Target, homoserine dehydrogenase from Nocardiaceae: MEQSFRSPSLHASRFVILVAQFVDRRISADHFSAQFRELERSDSGYLDREISGIVRKLSVDVGAYRGDVNLLGVDYIDAEQLWRASGEAFRDLLTLQSQLLGREAG

Starting binder, an antibody Fv: VH: QVQLVQSGAEVKKPGASVKVSCKASGYTFDYSNMHWVRQAPGQGLEWMGYISHTGVFSKYAQNFQDRVTMTRDTSISTAYMELSRLRSDDTAVYYCARPPSLHTDDGIAYWGQGTTVTVSS VL: DIVMSQSPSSLSASVGDRVTITCKSSQSLLDSVRGKNSLAWYQQKPGKSPKLLIYWASNLESGVPDRFSGSGSGTDFTLTISSLQPEDFATYYCQQLYNKITFGQGTKLEIK

In silico complex, binder last:
């Protein structure tokens, strides 16, 4: 039961779907950041180590995101910067997911 | 035990460039921003800028904006600061430094040992 | 850029004295979202890297002796050493983190 339903690829798919929605401009930066934090809280270490590294790097940018009201602080970022960072993470997630699918097929 | 170990002293002529390295250990390099601060002899601390944990963003102090480039190589846990078109008043100790958390709000707790750059004709 | 002005530029004191160093910013450092002031204090001894003492104007960094304290709000801030020790001979810097980073010019504390 556990192995068939709780594979690392299941948790990775939730993050990939969420990041894709934001990169495709289907959700706002505020919505994306809130959902990303929620997804992080629900993560219990089931993510593949390589995918987890990409997610944790993006998590730093999500935490640095400030809405349109305050870009106060040295390293806070706005919605466009968060979108750029998410685009880089999305490319990395897709590349890694393709590599994982290739390993399973091989 | 966070450690930031910088490259050795450099002597340069006016008009040259210098590239200082900062090798990190004791933490996951990819999750922390890196700042650069310099100090001329007998003078105070001067913030130069930072590069983000992924290298996607950087922010430079106004007076370095057109001469400084900050980069990082995650494969060797190393950050770099390159300052071009050197002049004698660039003679200083250059520090890499990072905050204790993922963001800089809590100040800058971890500092490299410093790299002395001397610019003289 | 936010200008940070420290006073005095140098100070002589004896072991056991209460020492105060002031720092004034060209604009308010109050982060209205967090209700805290984006100001830090550093100690630097000759030939050494700076050491973080205080962040958010009044929060003592881990491992820093409790004789150090910070206070102030808005544009006016104070670092206090309640009973000066021989190892406190150093230069002290304030730093704003409100928008980019700027440091004060430093206050050199010398033993009388």
């Amino acid at each position: 039961m556990e192995q068939s339903f709780r594979s690392p690829s299941l948790h990775a798919s939730r993050f990939v779907i969420l990041v894709a929605q934001f990169v495709d401009r289907r959700i706002s930066a505020d919505h994306f950041s809130a959902q990303f934090r929620e997804l992080e809280r629900s993560d219990s270490g089931y993510l593949d180590r390589e995918i987890s590294g990409i997610v944790r790097k993006l998590s730093v940018d999500v935490g640095a995101y400030r809405g349109d009201v305050n870009l106060l602080g040295v390293d806070y970022i706005d919605a466009e910067q968060l979108w750029r960072a998410s685009g880089e993470a999305f490319r990395d997630l897709l590349t890694l997911q393709s590599q994982l699918l290739g390993r399973e097929a091989g | 035990q966070v450690q930031l170990v910088q490259s050795g002293a450099e002597v340069k002529k006016p008009g040259a460039s210098v590239k200082v390295s900062c090798k990190a250990s004791g933490y996951t390099f990819d999750y922390s921003n890196m700042h650069w601060v310099r100090q001329a002899p007998g003078q105070g601390l001067e913030w130069m800028g930072y590069i983000s944990h992924t290298g996607v963003f950087s922010k430079y102090a106004q007076n370095f904006q057109d001469r400084v480039t900050m980069t990082r190589d995650t494969s060797i846990s190393t950050a770099y600061m390159e300052l071009s078109r050197l002049r004698s008043d660039d003679t200083a100790v250059y520090y890499c430094a990072r905050p204790p958390s993922l963001h800089t709000d809590d100040g800058i707790a971890y500092w490299g040992q410093g790299t002395t750059v001397t610019v003289s004709s | 850029d936010i200008v940070m002005s420290q006073s005095p530029s140098s100070l002589s004191a004896s072991v056991g004295d209460r020492v105060t160093i002031t720092c004034k910013s060209s604009q308010s450092l109050l982060d209205s979202v967090r209700g805290k002031n984006s100001l830090a204090w550093y100690q630097q001894k000759p030939g050494k890297s700076p050491k973080l003492l205080i962040y958010w104007a009044s929060n003592l960094e881990s491992g820093v002796p409790d004789r150090f304290s910070g206070s102030g709000s808005g544009t006016d801030f104070t670092l206090t050493i309640s009973s000066l020790q021989p190892e406190d001979f150093a230069t002290y810097y304030c730093q704003q983190l409100y928008n980019k980073i700027t440091f004060g010019q430093g206050t050199k504390l010398e033993i009388k």

The site comprised two helical stretches, around Lys57 and Arg84, and the intervening loop, including Leu71 to Ile77. Target residues carry no prefix, while H: and L: mark the binder's heavy and light chains, each numbered sequentially. All structures were computed, so every binding effect is a prediction rather than a measurement. Each step modified the working design, the best so far.

In step 1, the predicted grip of the H:Y50F, L:S32Y and L:Y98V variant was looser than before. L:Tyr32 reached Leu71, and L:Val98 added a backbone hydrogen bond to Val74. However, H:Phe50, lacking the hydroxyl, no longer touched Asp75, and H:Thr104 lost one hydrogen bond to it. Depriving this carboxylate of partners may have outweighed the gains.

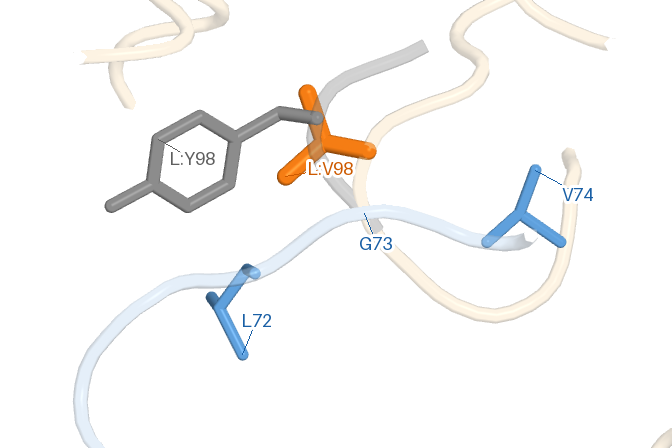
L:Y98V, with the old side chain gray, the new one orange, and target Leu72, Gly73 and Val74 blue. Here and below, any dashes link polar atoms that lie close in one sampled model; the description keeps to bonds found in a majority of the models.

In step 2, the expected effect of H:K59W and L:R34V on affinity was strongly detrimental. H:Lys59 had hydrogen-bonded to the Val74 backbone, and L:Arg34 to Tyr76. Tryptophan lacks lysine's flexible reach and valine has no polar side chain, but the variant could not be placed reliably enough to test either explanation.

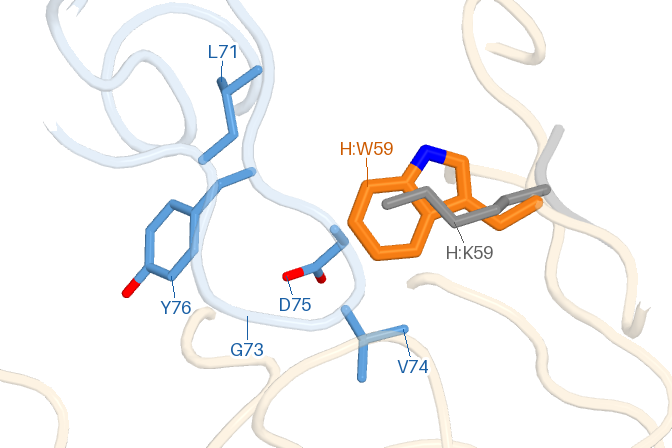
H:K59W overlaid on the earlier pose, near target Gly73, Val74 and Asp75.

Step 3 introduced H:K59M and L:I101N, and the modelled hold became much looser. Both original residues had contacted Val74. No dependable pose emerged, but removing a hydrogen-bonding amine and making a hydrophobic neighbour polar plausibly undermined both contacts.

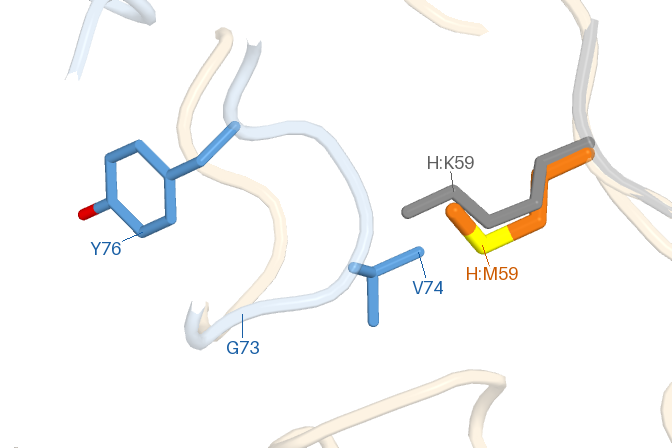
H:K59M overlaid on the earlier pose, near target Gly73, Val74 and Tyr76.

After H:T104N and L:L97I in step 4, the binder showed a large predicted loss in affinity. H:Thr104 had rested against Val74 and hydrogen-bonded to Asp75, whereas L:Leu97 had only grazed the loop. The new arrangement was uncertain, so neither substitution could be singled out.

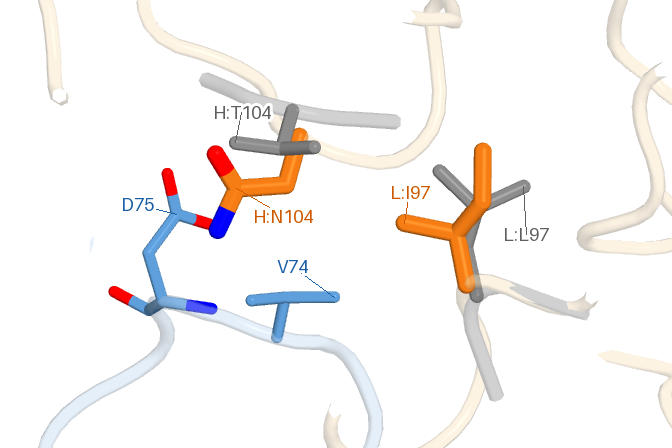
H:T104N and L:L97I overlaid on the earlier pose, beside target Val74 and Asp75.

In step 5, the predicted effect of H:D30L, H:Y31L and H:F57Y was much weaker binding. In CDR-H1, H:Asp30 had lain against Lys57, and H:Tyr31 against Arg56 and Lys57. In CDR-H2, H:Phe57 had covered Ile77, Gln81, Arg84 and Ala85. Leucines may have suited the basic patch poorly, although their contacts remained unresolved.

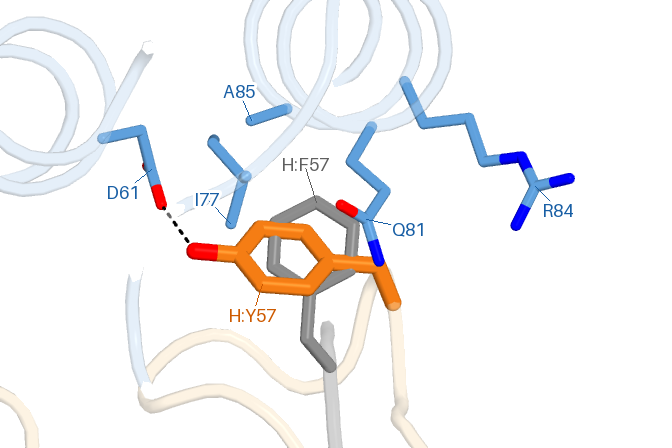
H:F57Y among target Asp61, Ile77, Gln81, Arg84 and Ala85.

The step 6 variant, with H:F57Y and L:Y98F, was predicted to bind worse. One ring gained a hydroxyl, while the other, previously against Leu72, lost one. Without a trustworthy pose, the contacts offered no explanation.

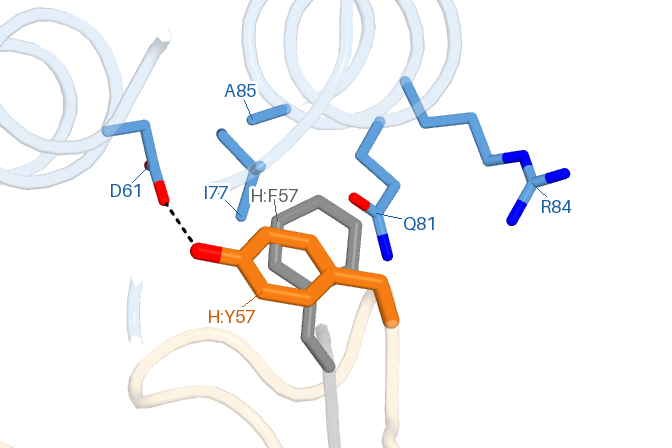
H:F57Y near target Asp61, Ile77 and Gln81.

In step 7, the H:T54N, H:D105Y and L:D31S variant had a looser computed grip. H:Thr54 had touched Lys57, H:Asp105 had hydrogen-bonded to Tyr76, and L:Asp31 had lacked a steady partner. A bulky ring may have disrupted the Tyr76 bond, but the new geometry was unclear.

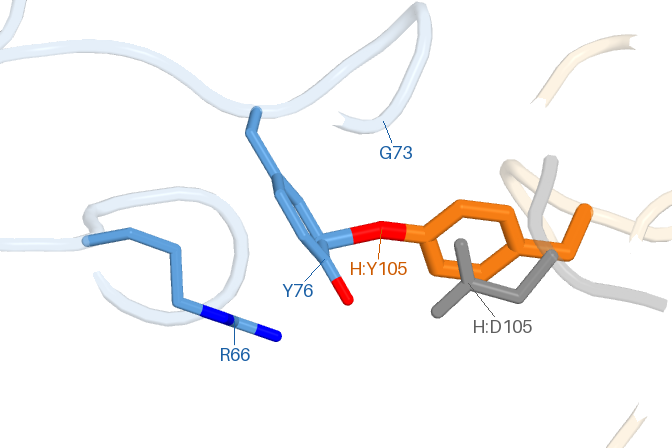
H:D105Y near target Arg66, Gly73 and Tyr76.

In step 8, the predicted effect of H:H53Y, H:H103N and L:I101Y on affinity was severely detrimental. H:His53 had bonded to the Lys57 backbone and touched Val60, H:His103 had covered Gly63 and Ala64, and L:Ile101 had met Val74. The larger tyrosines perhaps crowded the interface, though no reliable model showed this. The starting sequence remained the working design.

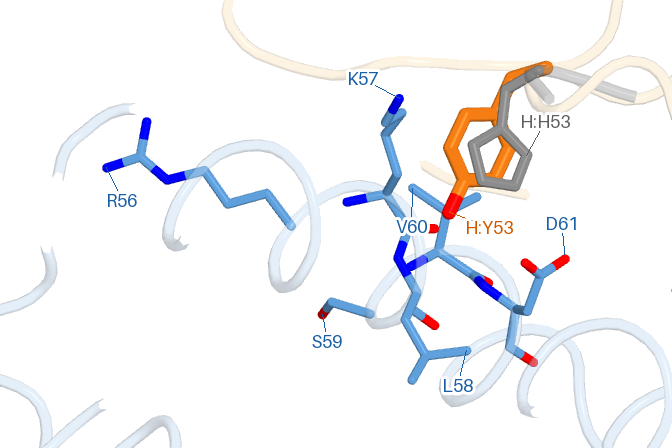
H:H53Y overlaid on the earlier pose, along target Arg56 to Asp61.

Step 9 brought H:P99L, L:R34Q and L:Y98H, and the modelled hold became tighter. Neutral L:Gln34 gave up the Tyr76 hydrogen bond but removed a positive charge beside Arg66. L:His98 kept the backbone bond to Gly73 while losing the Leu72 packing. H:Leu99, like the proline, made no steady contact, yet its loop, CDR-H3, changed partners: H:Ser101 bonded to Asp75, H:Leu102 moved from Val60 to Gly73, and H:Thr104 lost its Val74 contact and backbone bond to Asp75.

Reduced repulsion or a reshaped loop may have helped, although removing the same charge had not rescued step 2. All three substitutions entered the working design.

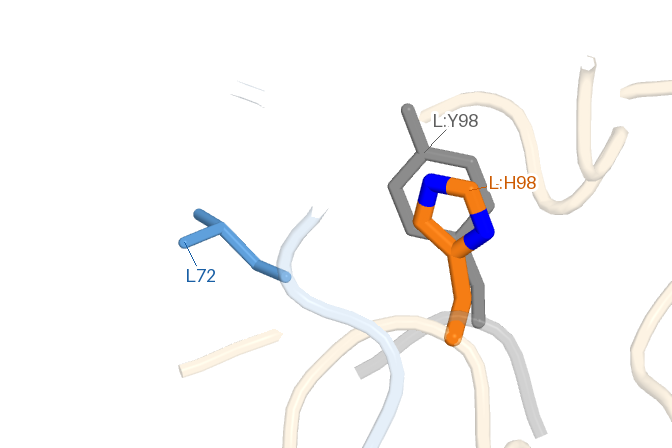
L:Y98H beside target Leu72.

After H:T28D and H:F57Y in step 10, the binder showed a predicted gain in affinity over the working design. H:Tyr57 retained the packing against Ile77 and Gln81 and added a hydrogen bond to Asp61, which a phenylalanine ring cannot donate. H:Asp28, like the threonine, had no steady contact. The new bond was a plausible contributor, but H:F57Y had also appeared in steps 5 and 6, so any benefit depended on the accompanying sequence. Both substitutions were carried forward.

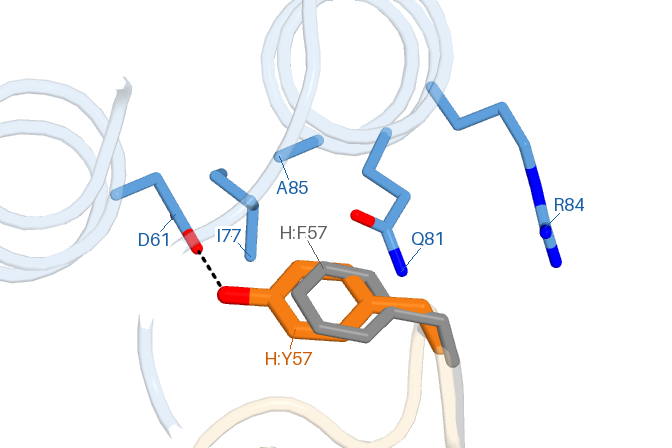
H:F57Y with target Asp61, Ile77, Gln81 and Arg84.

In step 11, the expected effect of H:H103G and H:D105S was weaker binding. H:His103 had covered Gly63 and Ala64 and, by now, hydrogen-bonded to Asp75, which glycine merely brushed. H:Ser105 grazed Val74, where the aspartate had made no steady contact. H:Trp47 and H:Tyr50 also lost Val74, suggesting that the disturbance spread beyond CDR-H3.

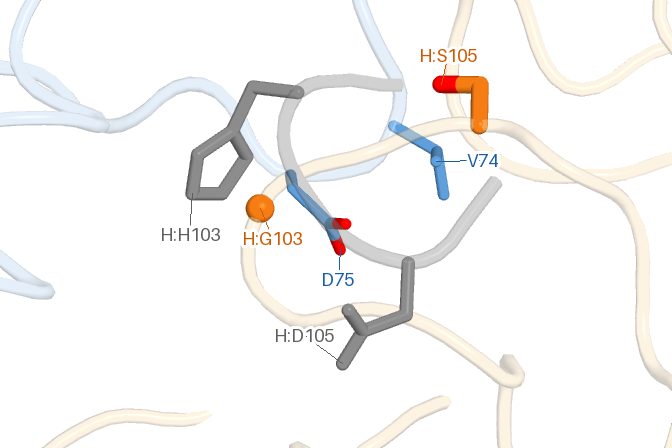
H:H103G and H:D105S near target Val74 and Asp75, with the old binder overlaid on the new pose.

The step 12 variant, with H:S32Y, H:H103G and L:S38F, was predicted to bind worse. L:Phe38 reached Gly73, but neither H:Tyr32 nor H:Gly103 engaged the target. Asp75 gained bonds from H:Asn33 and H:His35. These apparently failed to offset the missing histidine contacts and the lost bonds from H:Tyr31 to Arg56 and H:Tyr50 to Val74.

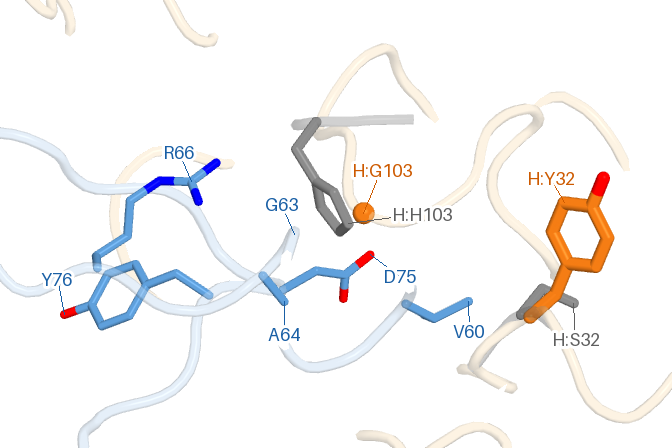
H:H103G and H:S32Y with target Val60, Gly63, Ala64 and Asp75.

In step 13, the predicted grip of the H:H53L, H:L102I and L:D31S variant was far looser. H:His53 had bonded to Asp61 and the Lys57 backbone, H:Leu102 had fitted against Gly73, Asp75 and Tyr76, and L:Asp31 had bonded to Tyr76. The variant's placement was uncertain, but leucine's inability to replace histidine's side-chain bonds was one possible cause.

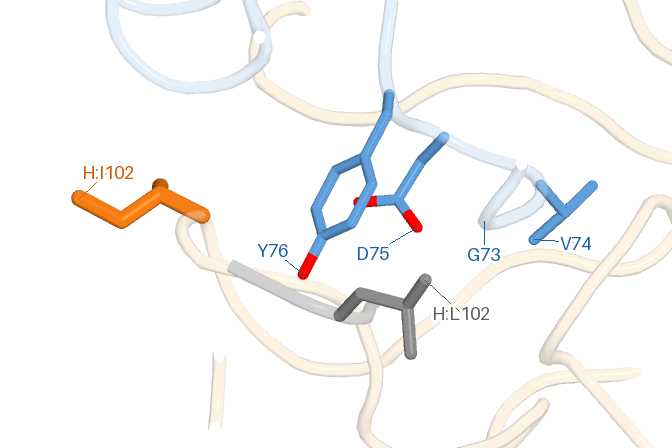
H:L102I overlaid on the earlier pose, along target Gly73 to Tyr76.

In step 14, the expected effect of H:Y57W, L:S32P and L:L97F on affinity was detrimental. H:Trp57 still covered Ile77 and Gln81 but lost Asp61. L:Phe97 surrendered leucine's packing and backbone bond with Val74, and H:His103 lost its Asp75 bond. A new contact between L:Pro32 and Leu72 seemingly could not compensate.

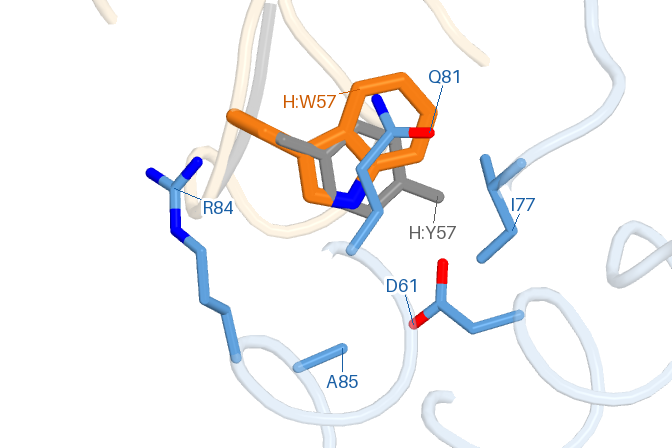
H:Y57W near target Asp61, Ile77 and Gln81.

Step 15 combined H:L102P, L:H98Y and L:N99I, and the computed hold became much looser. H:Pro102 touched Val60 instead of the target loop. Proline has no backbone NH, which might explain the lost bond to Asp75. L:Tyr98 exchanged the Gly73 backbone bond for one to Asn70, and L:Ile99 scarcely reached Leu72, against which the asparagine had rested.

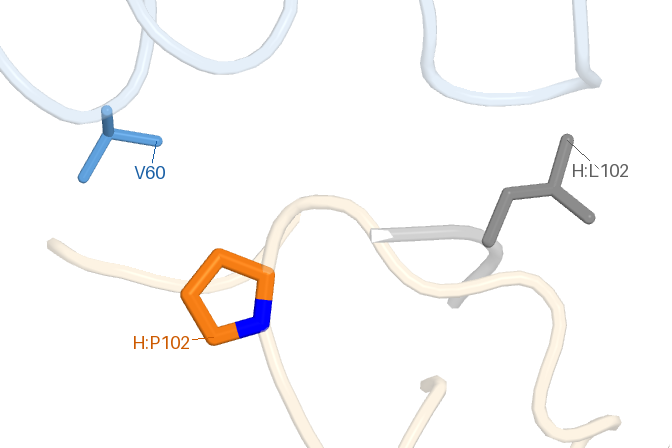
H:L102P beside target Val60, with the old binder overlaid on the new pose.

After H:H53K, H:Y57F and L:H98L in step 16, the binder showed a large predicted loss in affinity. H:Lys53 formed a salt bridge with Asp61 but lost the Lys57 backbone bond, and H:Phe57 lost Asp61. L:Leu98 added Leu72 packing and a Val74 backbone bond. One charge pair may have been a poor replacement for the histidine and tyrosine hydrogen bonds.

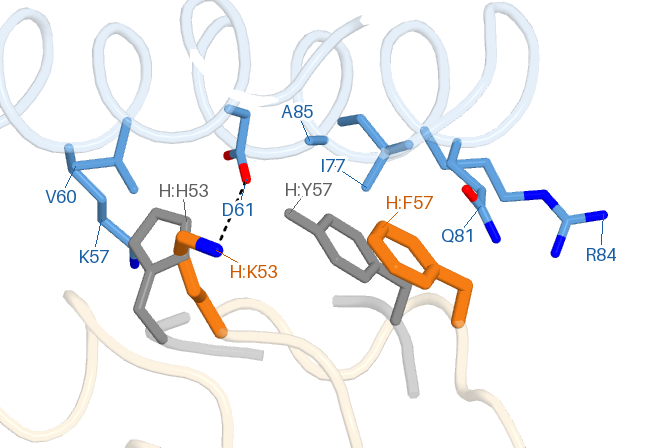
H:Y57F and H:H53K with target Lys57, Val60, Asp61 and Ile77.

The best design came from step 10 and was predicted to bind far better than the start. It carried H:T28D, H:F57Y, H:P99L, L:R34Q and L:Y98H: VH: QVQLVQSGAEVKKPGASVKVSCKASGYDFDYSNMHWVRQAPGQGLEWMGYISHTGVYSKYAQNFQDRVTMTRDTSISTAYMELSRLRSDDTAVYYCARLPSLHTDDGIAYWGQGTTVTVSS VL: DIVMSQSPSSLSASVGDRVTITCKSSQSLLDSVQGKNSLAWYQQKPGKSPKLLIYWASNLESGVPDRFSGSGSGTDFTLTISSLQPEDFATYYCQQLHNKITFGQGTKLEIK

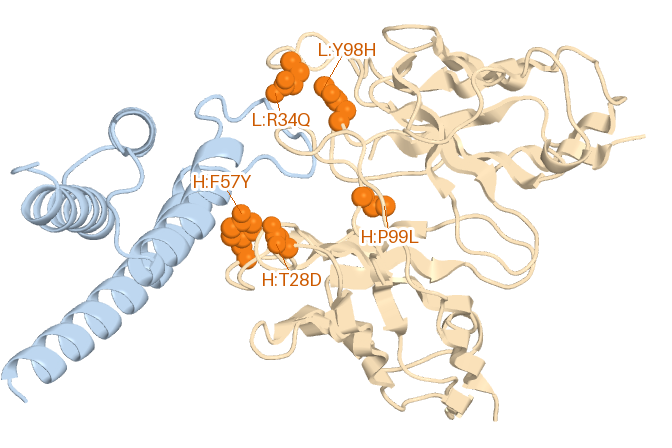
The final complex, with the target pale blue, the binder pale orange and the substituted side chains as orange spheres.

Because substitutions always came in groups, preferences at single positions remained inferences. On the helices, the predictions favored hydrogen-bonding rings, H:His53 and H:Tyr57, around Asp61, with acidic H:Asp30 and aromatic H:Tyr31 at the Arg56–Lys57 patch. On the loop, they favored hydrophobic cover for Val74 from H:Trp47, H:Tyr50, L:Leu97 and L:Ile101, and bonds to the target backbone from H:Tyr50, H:Lys59, L:Leu97 and L:His98. Asp75 was best served by donors from H:Ser101, H:His103 and the H:Leu102 backbone, and Arg66 by a neutral neighbour such as L:Gln34. The predictions disfavored combinations that replaced H:His53 or H:Lys59, took the established tyrosine away from Asp61, or put glycine in place of H:His103 or proline in place of H:Leu102.